The target was alpha-amylase from Klebsiella, possibly a single domain of it.

Target sequence: MGVQTLWFDHPNCIAFSRSGTDDDPGCVVIMSNGDEGEKTLTLGENYGNKRWRDFLGNREEIVETDGEGCATFTCNGGSVSVWVLEEVL

Starting nanobody (VHH), numbered sequentially along the chain: QVQLVESGGGLVQVGGSLRLSCVVSGSISDLDIMGWYRQAPGKRREMVADILGETFPVYAGSVKGRFTISRDNAKKTSYLQMNNVKPEDTGVYYCRLLDYGIYWGQGTQVTVSS

Backbone model:
């Protein structure tokens, strides 16, 4: 099992991340049941300087983590996005 | 291995109701998201509803107030109750599980007729 990290600090917008395993790539999940959601997360140096895409296709932009694995991930209001590394797509 | 099987699709009249079911076989973790997505011909697959656990649902604006997502974790089943359906609700409805992987069902056709 990969490591899960949770960001449940807002009643209408939540996020969690999972590190990858041999069989399952890691992801960052953002959900909002209100307005457009965003969460700034730090995923660690193993995820530094990476490009991320919304696997579900609900967002079109690319998110790029900095050298410490930090980026702002987003989702549409009333929606969910599952951000995965572009390189595993 | 994880598999998803949808049921309950079919023909429904405008203003009517339909209930879709999705049964998951295989192991599911403690933290997962089940959802329903739909695709009309010539359009992208779009989110209809997602639910984390049994208590945190998310709905697309176009269905909020008309559709209800729920789940029964003991049966590993999610439900989409579709009320007051409209022609624009026509499409193939896919069940989706987000666990340590992303799993899709085969889809079930919903056709709204006048």

Every structure and binding outcome described here was computed, and none was measured in an experiment.

## Candidate 1: Asp50→Phe

Changing Asp50→Phe in the binder's CDR2 loop gave a poorer predicted binder than the starting design. The change replaced a small, negatively charged side chain with a large aromatic one. Neither design could be placed reliably on the target, so no contact could account for the difference. The starting design remained the current lead.

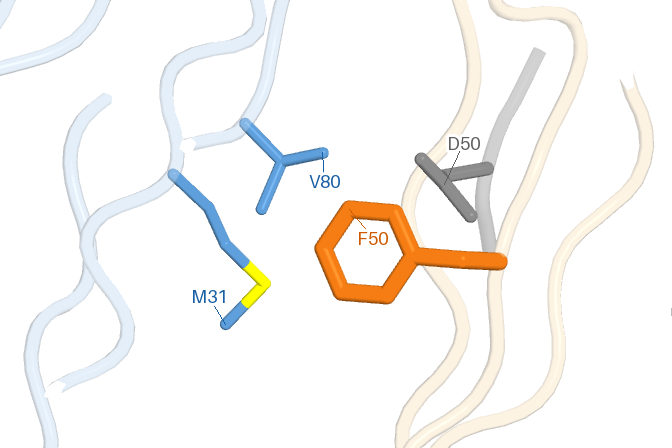
Asp50→Phe near target Met31 and Val80, with the old side chain in gray, the new one in orange and target residues in blue. These views use one predicted model apiece and draw its polar contacts as dashes; the text follows the consensus of the predictions, so the two can differ.

## Candidate 2: Tyr100→Glu

With Tyr100→Glu in CDR3, the nanobody was predicted to bind worse. An aromatic ring gave way to a flexible acidic side chain. The binding position was uncertain both before and after, which left the cause unresolved, and the change was dropped.

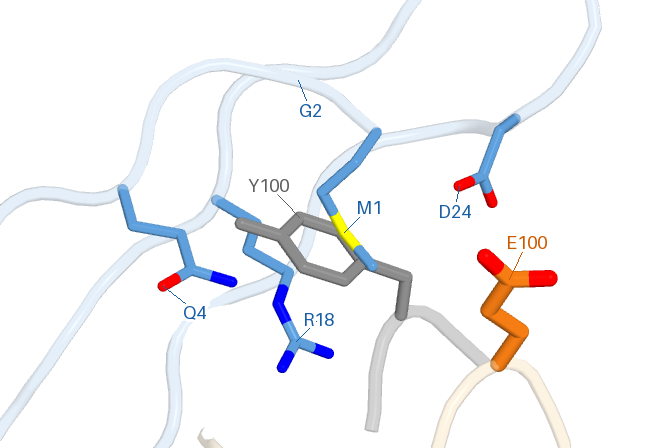
Tyr100→Glu with target Met1, Gln4, Arg18 and Asp24.

## Candidate 3: Tyr100→Thr

Tyr100→Thr, at the same CDR3 position, ranked lower than the current lead. Threonine kept a hydroxyl group but was much shorter. Both replacements had removed the ring, which suggested that it was useful, although neither model was dependable enough to show why. Tyr100 stayed.

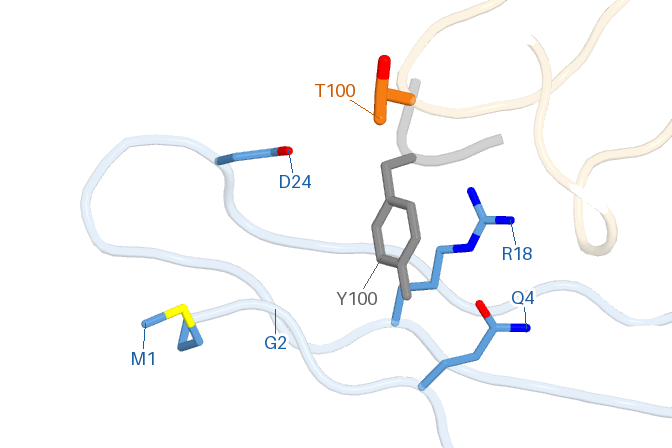
Tyr100→Thr with target Met1, Gln4, Arg18 and Asp24.

## Candidate 4: Val58→Glu and Ile102→Asp

Combining Val58→Glu in CDR2 with Ile102→Asp in CDR3 produced a predicted loss. Each change put a negative charge in place of a branched hydrophobic side chain. The placement on the target remained unreliable, and the two effects could not be separated. Neither change was kept.

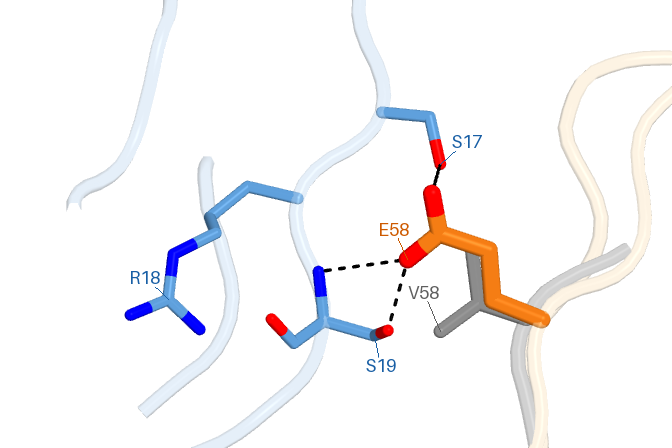
Val58→Glu with target Ser17, Arg18 and Ser19, the old binder laid onto the new pose.

## Candidate 5: Phe56→Thr

The candidate carrying Phe56→Thr in CDR2 was predicted to bind more weakly. Threonine offered far less nonpolar surface than phenylalanine, but without a trustworthy complex for either design, the loss could not be traced to a contact. The starting design was still the current lead.

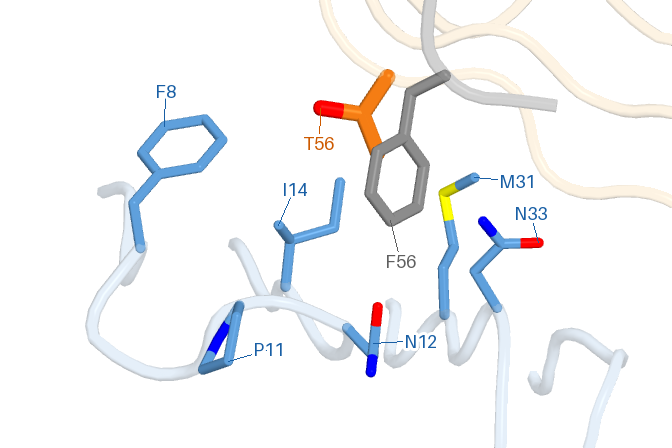
Phe56→Thr with target Phe8, Pro11, Asn12, Ile14, Met31 and Asn33.

## Candidate 6: Pro57→Ala

Pro57→Ala in CDR2 gave a better predicted binder. The nanobody now took up a credible position on the target, yet Ala57 itself only grazed target Asn33, too little to explain the gain. Proline restricts the backbone, so its removal may have let the loop present neighboring side chains more favorably. This candidate became the current lead.

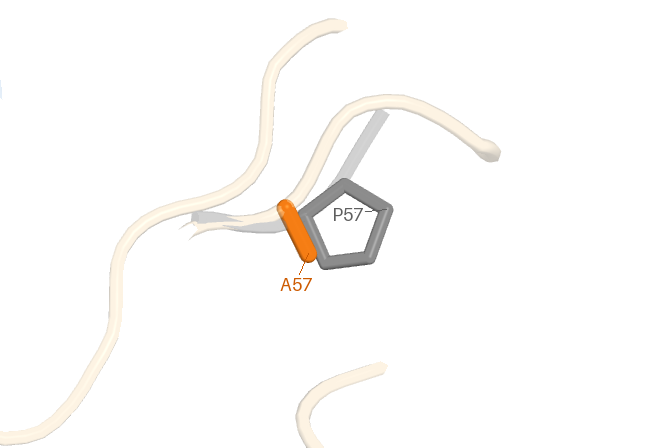
Pro57→Ala, with no target residue close enough to be drawn.

## Candidate 7: Val58→Met

Val58→Met in CDR2 ranked lower than the current lead. Val58 had rested against target Met31, Asn33, Gly78 and Ser79. With the longer, more flexible methionine, the complex could no longer be modelled with confidence, so the contacts gave no explanation. Valine was retained.

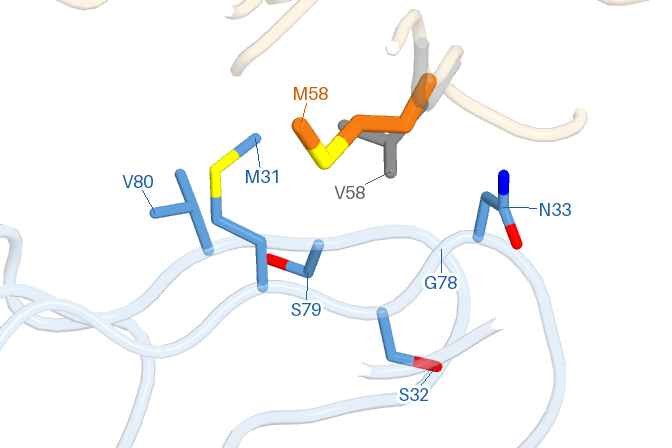
Val58→Met with target Met31, Ser32, Asn33, Gly78, Ser79 and Val80.

## Candidate 8: Leu52→Phe

A predicted gain followed Leu52→Phe in CDR2. Leu52 had lain against target Ile14 and Met31. Phe52 kept the Ile14 contact, gave up Met31 and reached target Phe8 and Phe16. Its broad, flat ring probably suited this aromatic, hydrophobic patch better than leucine did.

Nearby, binder Phe56 gained contact with target Cys13, while binder Val58 lost contact with target Ser79. The current lead now carried Phe52 and Ala57.

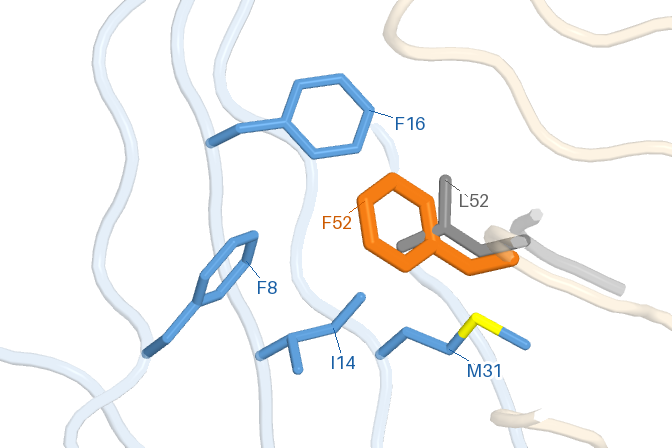
Leu52→Phe with target Phe8, Ile14, Phe16 and Met31.

## Candidate 9: Ala57→Pro and Asp99→Asn

Ala57→Pro in CDR2, together with Asp99→Asn in CDR3, was predicted to bind worse. Position 57 made only glancing contact with target Asn33 in either form. Asp99 had formed both a salt bridge and a backbone hydrogen bond with target Arg18, and the neutral Asn99 kept only the hydrogen bond.

Elsewhere, binder Ser29 lost its hydrogen bond to Arg18, and binder Leu31 and Phe56 lost contact with target Phe16 and Ser32, respectively. New contacts joined binder Ile33 to target Phe16, binder Asp50 to target Val80, and binder Phe52 to target Met31. The missing charge pair and the restored proline were both plausible causes of the loss, and both changes were discarded.

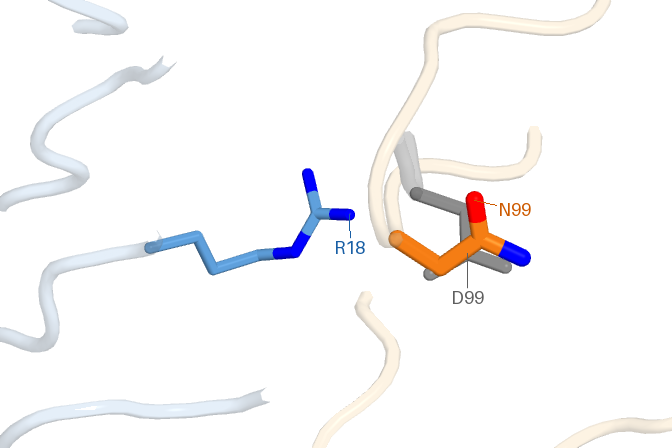
Asp99→Asn with target Arg18.

## Candidate 10: Ser29→Pro

Ser29→Pro in CDR1 yielded a poorer predicted binder. Ser29 had hydrogen-bonded to target Arg18, whereas proline, which has no hydroxyl, merely lay against it. The salt bridge from binder Asp99 to Arg18 also disappeared. Binder Ile33 gained contact with target Phe16, but this apparently did not make up for the lost polar interactions. Ser29 was kept.

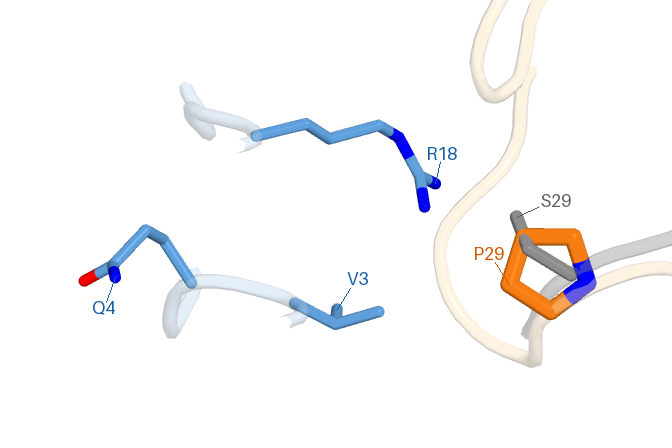
Ser29→Pro with target Val3, Gln4 and Arg18.

## Candidate 11: Phe56→Tyr

With Phe56→Tyr in CDR2, the design was predicted to bind far more weakly. Phe56 had nestled among target Asn12, Cys13, Ile14, Met31, Ser32 and Asn33. Tyr56 still lay against Ile14, Met31 and Asn33, and it hydrogen-bonded to the backbone of Asn12, Cys13 and Asn33, but its packing against Asn12, Cys13 and Ser32 was gone.

The site may have been too snug for the added hydroxyl, or the new bonds may not have repaid the cost of stripping water from it. The current lead kept phenylalanine.

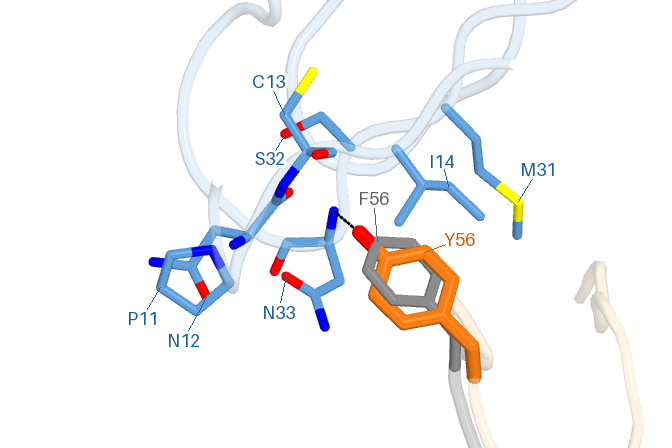
Phe56→Tyr with target Asn12, Cys13, Ile14, Met31, Ser32 and Asn33.

## Candidate 12: Phe52→Trp and Leu98→His

Pairing Phe52→Trp in CDR2 with Leu98→His in CDR3 brought a large predicted loss. In the current lead, Phe52 contacted target Phe8, Ile14 and Phe16, and Leu98 contacted target Val82. The candidate had no reliable placement. Tryptophan may have been too bulky, or histidine too polar for its hydrophobic neighbor, but the loss could not be assigned to either. Neither was carried forward.

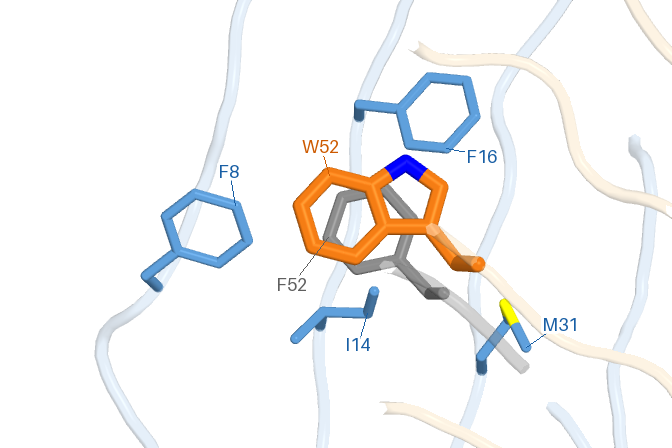
Phe52→Trp with target Phe8, Ile14, Phe16 and Met31.

## Candidate 13: Val58→Met

Val58→Met in CDR2, this time alongside Phe52, was predicted to bind more tightly. Val58 had touched target Met31, Asn33 and Gly78, and the longer methionine kept these while extending to Ser32 and Ser79. Binder Ile33 gained contact with target Val80, and binder Phe52 with target Met31. Binder Phe56 lost contact with target Cys13, and binder Asp99 lost its backbone hydrogen bond to target Arg18.

The same change had ranked lower in candidate 7, which differed only in having Leu52. Phe52 may have settled CDR2 in a way that let methionine's extra reach pay off. Met58 joined the current lead.

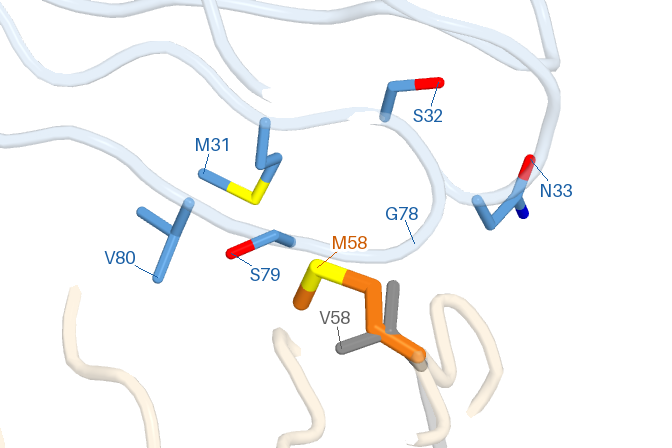
Val58→Met with target Met31, Ser32, Asn33, Gly78, Ser79 and Val80.

## Candidate 14: Leu98→Tyr and Ile102→Leu

The CDR3 changes Leu98→Tyr and Ile102→Leu together gave a better predicted binder. Leu98 had contacted target Leu56 and Val82. Tyr98 kept Val82 and traded Leu56 for target Val29 and Phe55, a hydrophobic surface that plausibly suited an aromatic ring. Leu102 lay against target Phe55 and Leu56, as isoleucine had, and binder Tyr100 gained a hydrogen bond to target Arg18.

This comparison alone could not divide the credit between the changes. Both entered the current lead.

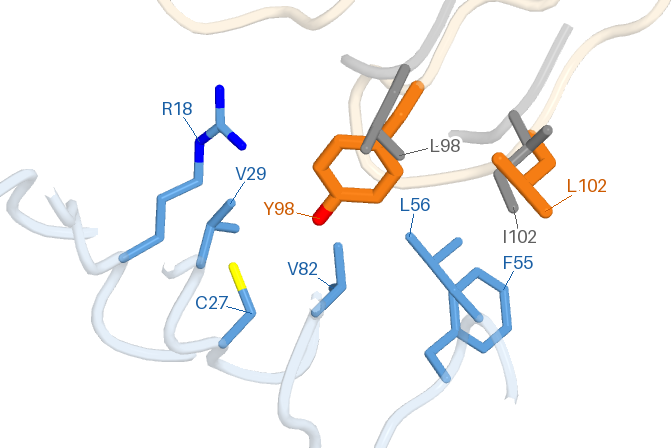
Leu98→Tyr and Ile102→Leu with target Arg18, Val29, Phe55, Leu56 and Val82.

## Candidate 15: Leu102→Ile

Leu102→Ile in CDR3 ranked lower than the current lead. Both side chains contacted target Phe55 and Leu56, so the local contacts did not distinguish them, but the salt bridge between binder Asp99 and target Arg18 was lost. Isoleucine branches closer to the backbone and may have shifted the loop. The result showed that leucine was preferred when Tyr98 was present, and Leu102 stayed.

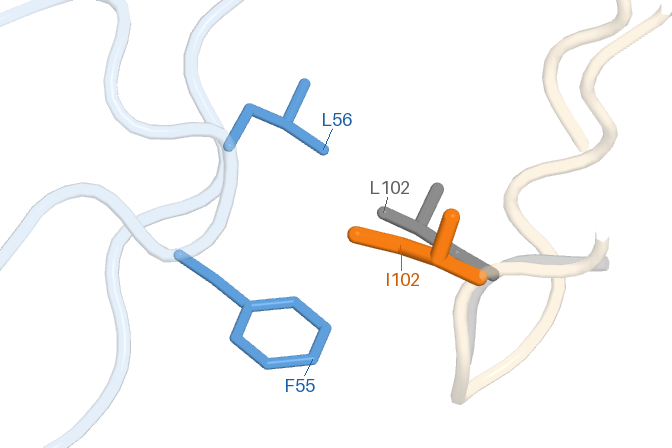
Leu102→Ile with target Phe55 and Leu56.

## Candidate 16: Phe56→Arg

Phe56→Arg in CDR2 made a much poorer predicted binder. Phe56 had been surrounded by target Asn12, Ile14, Met31, Ser32 and Asn33, and with arginine the binding position became uncertain. A long, charged side chain was probably ill suited to this uncharged site. Threonine, tyrosine and arginine had each fared worse, consistent with a preference for a purely nonpolar ring. Phe56 was retained.

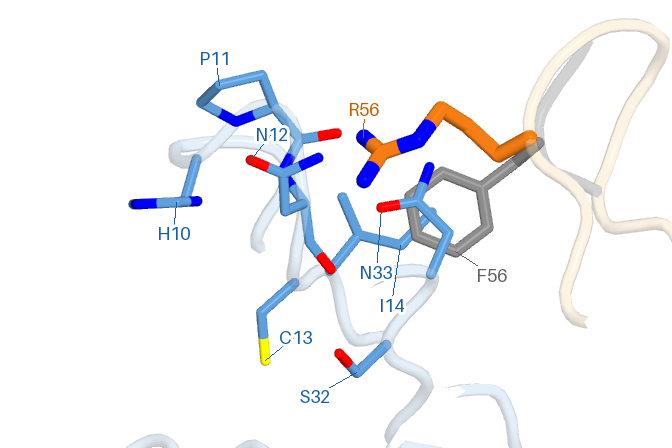
Phe56→Arg with target Asn12, Cys13, Ile14, Ser32 and Asn33, the variant laid onto the earlier design's pose.

## Candidate 17: Phe52→Ala

The candidate with Phe52→Ala in CDR2 was predicted to bind far worse. Phe52 had covered target Phe8, Ile14, Phe16 and Met31, and without its ring no dependable complex was obtained. Alanine's methyl group was presumably too small to span this patch, in keeping with phenylalanine's earlier advantage over leucine. The current lead was unchanged.

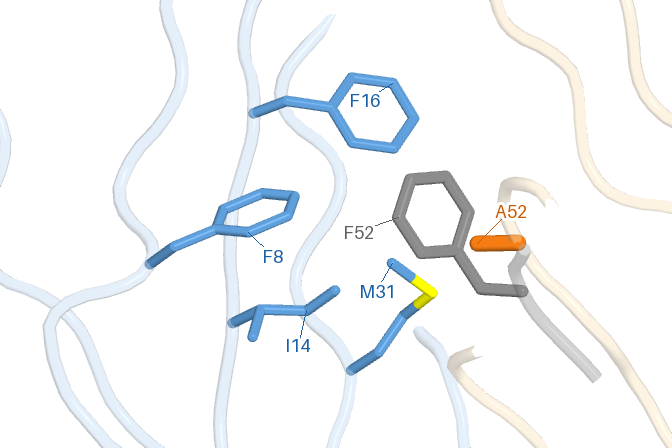
Phe52→Ala with target Phe8, Ile14, Phe16 and Met31.

## Final design and target preferences

Candidate 14 was the best design overall, carrying Leu52→Phe, Pro57→Ala, Val58→Met, Leu98→Tyr and Ile102→Leu. It was predicted to bind far better than the starting nanobody, and its interface was modelled with confidence.

Final sequence: QVQLVESGGGLVQVGGSLRLSCVVSGSISDLDIMGWYRQAPGKRREMVADIFGETFAMYAGSVKGRFTISRDNAKKTSYLQMNNVKPEDTGVYYCRLYDYGLYWGQGTQVTVSS

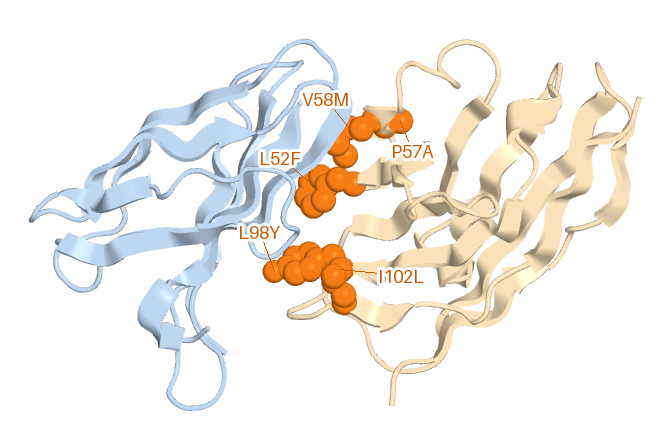
The final complex, with the target in pale blue, the binder in pale orange and the side chains that differ from the start as orange spheres.

The predictions favored broad hydrophobic coverage of the target's strands and adjoining loops. In CDR2, they favored phenylalanine at binder position 52, against target Phe8, Ile14, Phe16 and Met31, and at position 56, between target Ile14, Met31 and the Asn12 and Asn33 loops. Alanine was preferred to proline at 57, and methionine was preferred at 58 once Phe52 was present.

In CDR3, the favored pairing was aromatic Tyr98, against target Val29, Phe55 and Val82, with aliphatic Leu102, against target Phe55 and Leu56. In CDR1, binder Leu31 contacted target Gln4, Leu6 and Phe16, and binder Ile33 contacted target Met31 and Val80, although neither position was varied.

Target Arg18 was the polar anchor. It formed a salt bridge with binder Asp99 and hydrogen bonds with binder Ser29, Tyr100 and the Leu31 backbone, while Tyr100 also lay against target Met1 and Asp24. The models therefore favored a small hydrogen-bonding side chain at 29, an acid at 99 and tyrosine at 100.

The predictions argued against shrinking position 52, putting a polar or charged group at 56, placing proline at 29 or 57, and using isoleucine at 102 alongside Tyr98. Tryptophan at 52, histidine at 98 and acids at 58 and 102 were disfavored only as parts of paired changes. Every candidate that was seen to lose the salt bridge to target Arg18 ranked lower, so the predictions favored preserving it.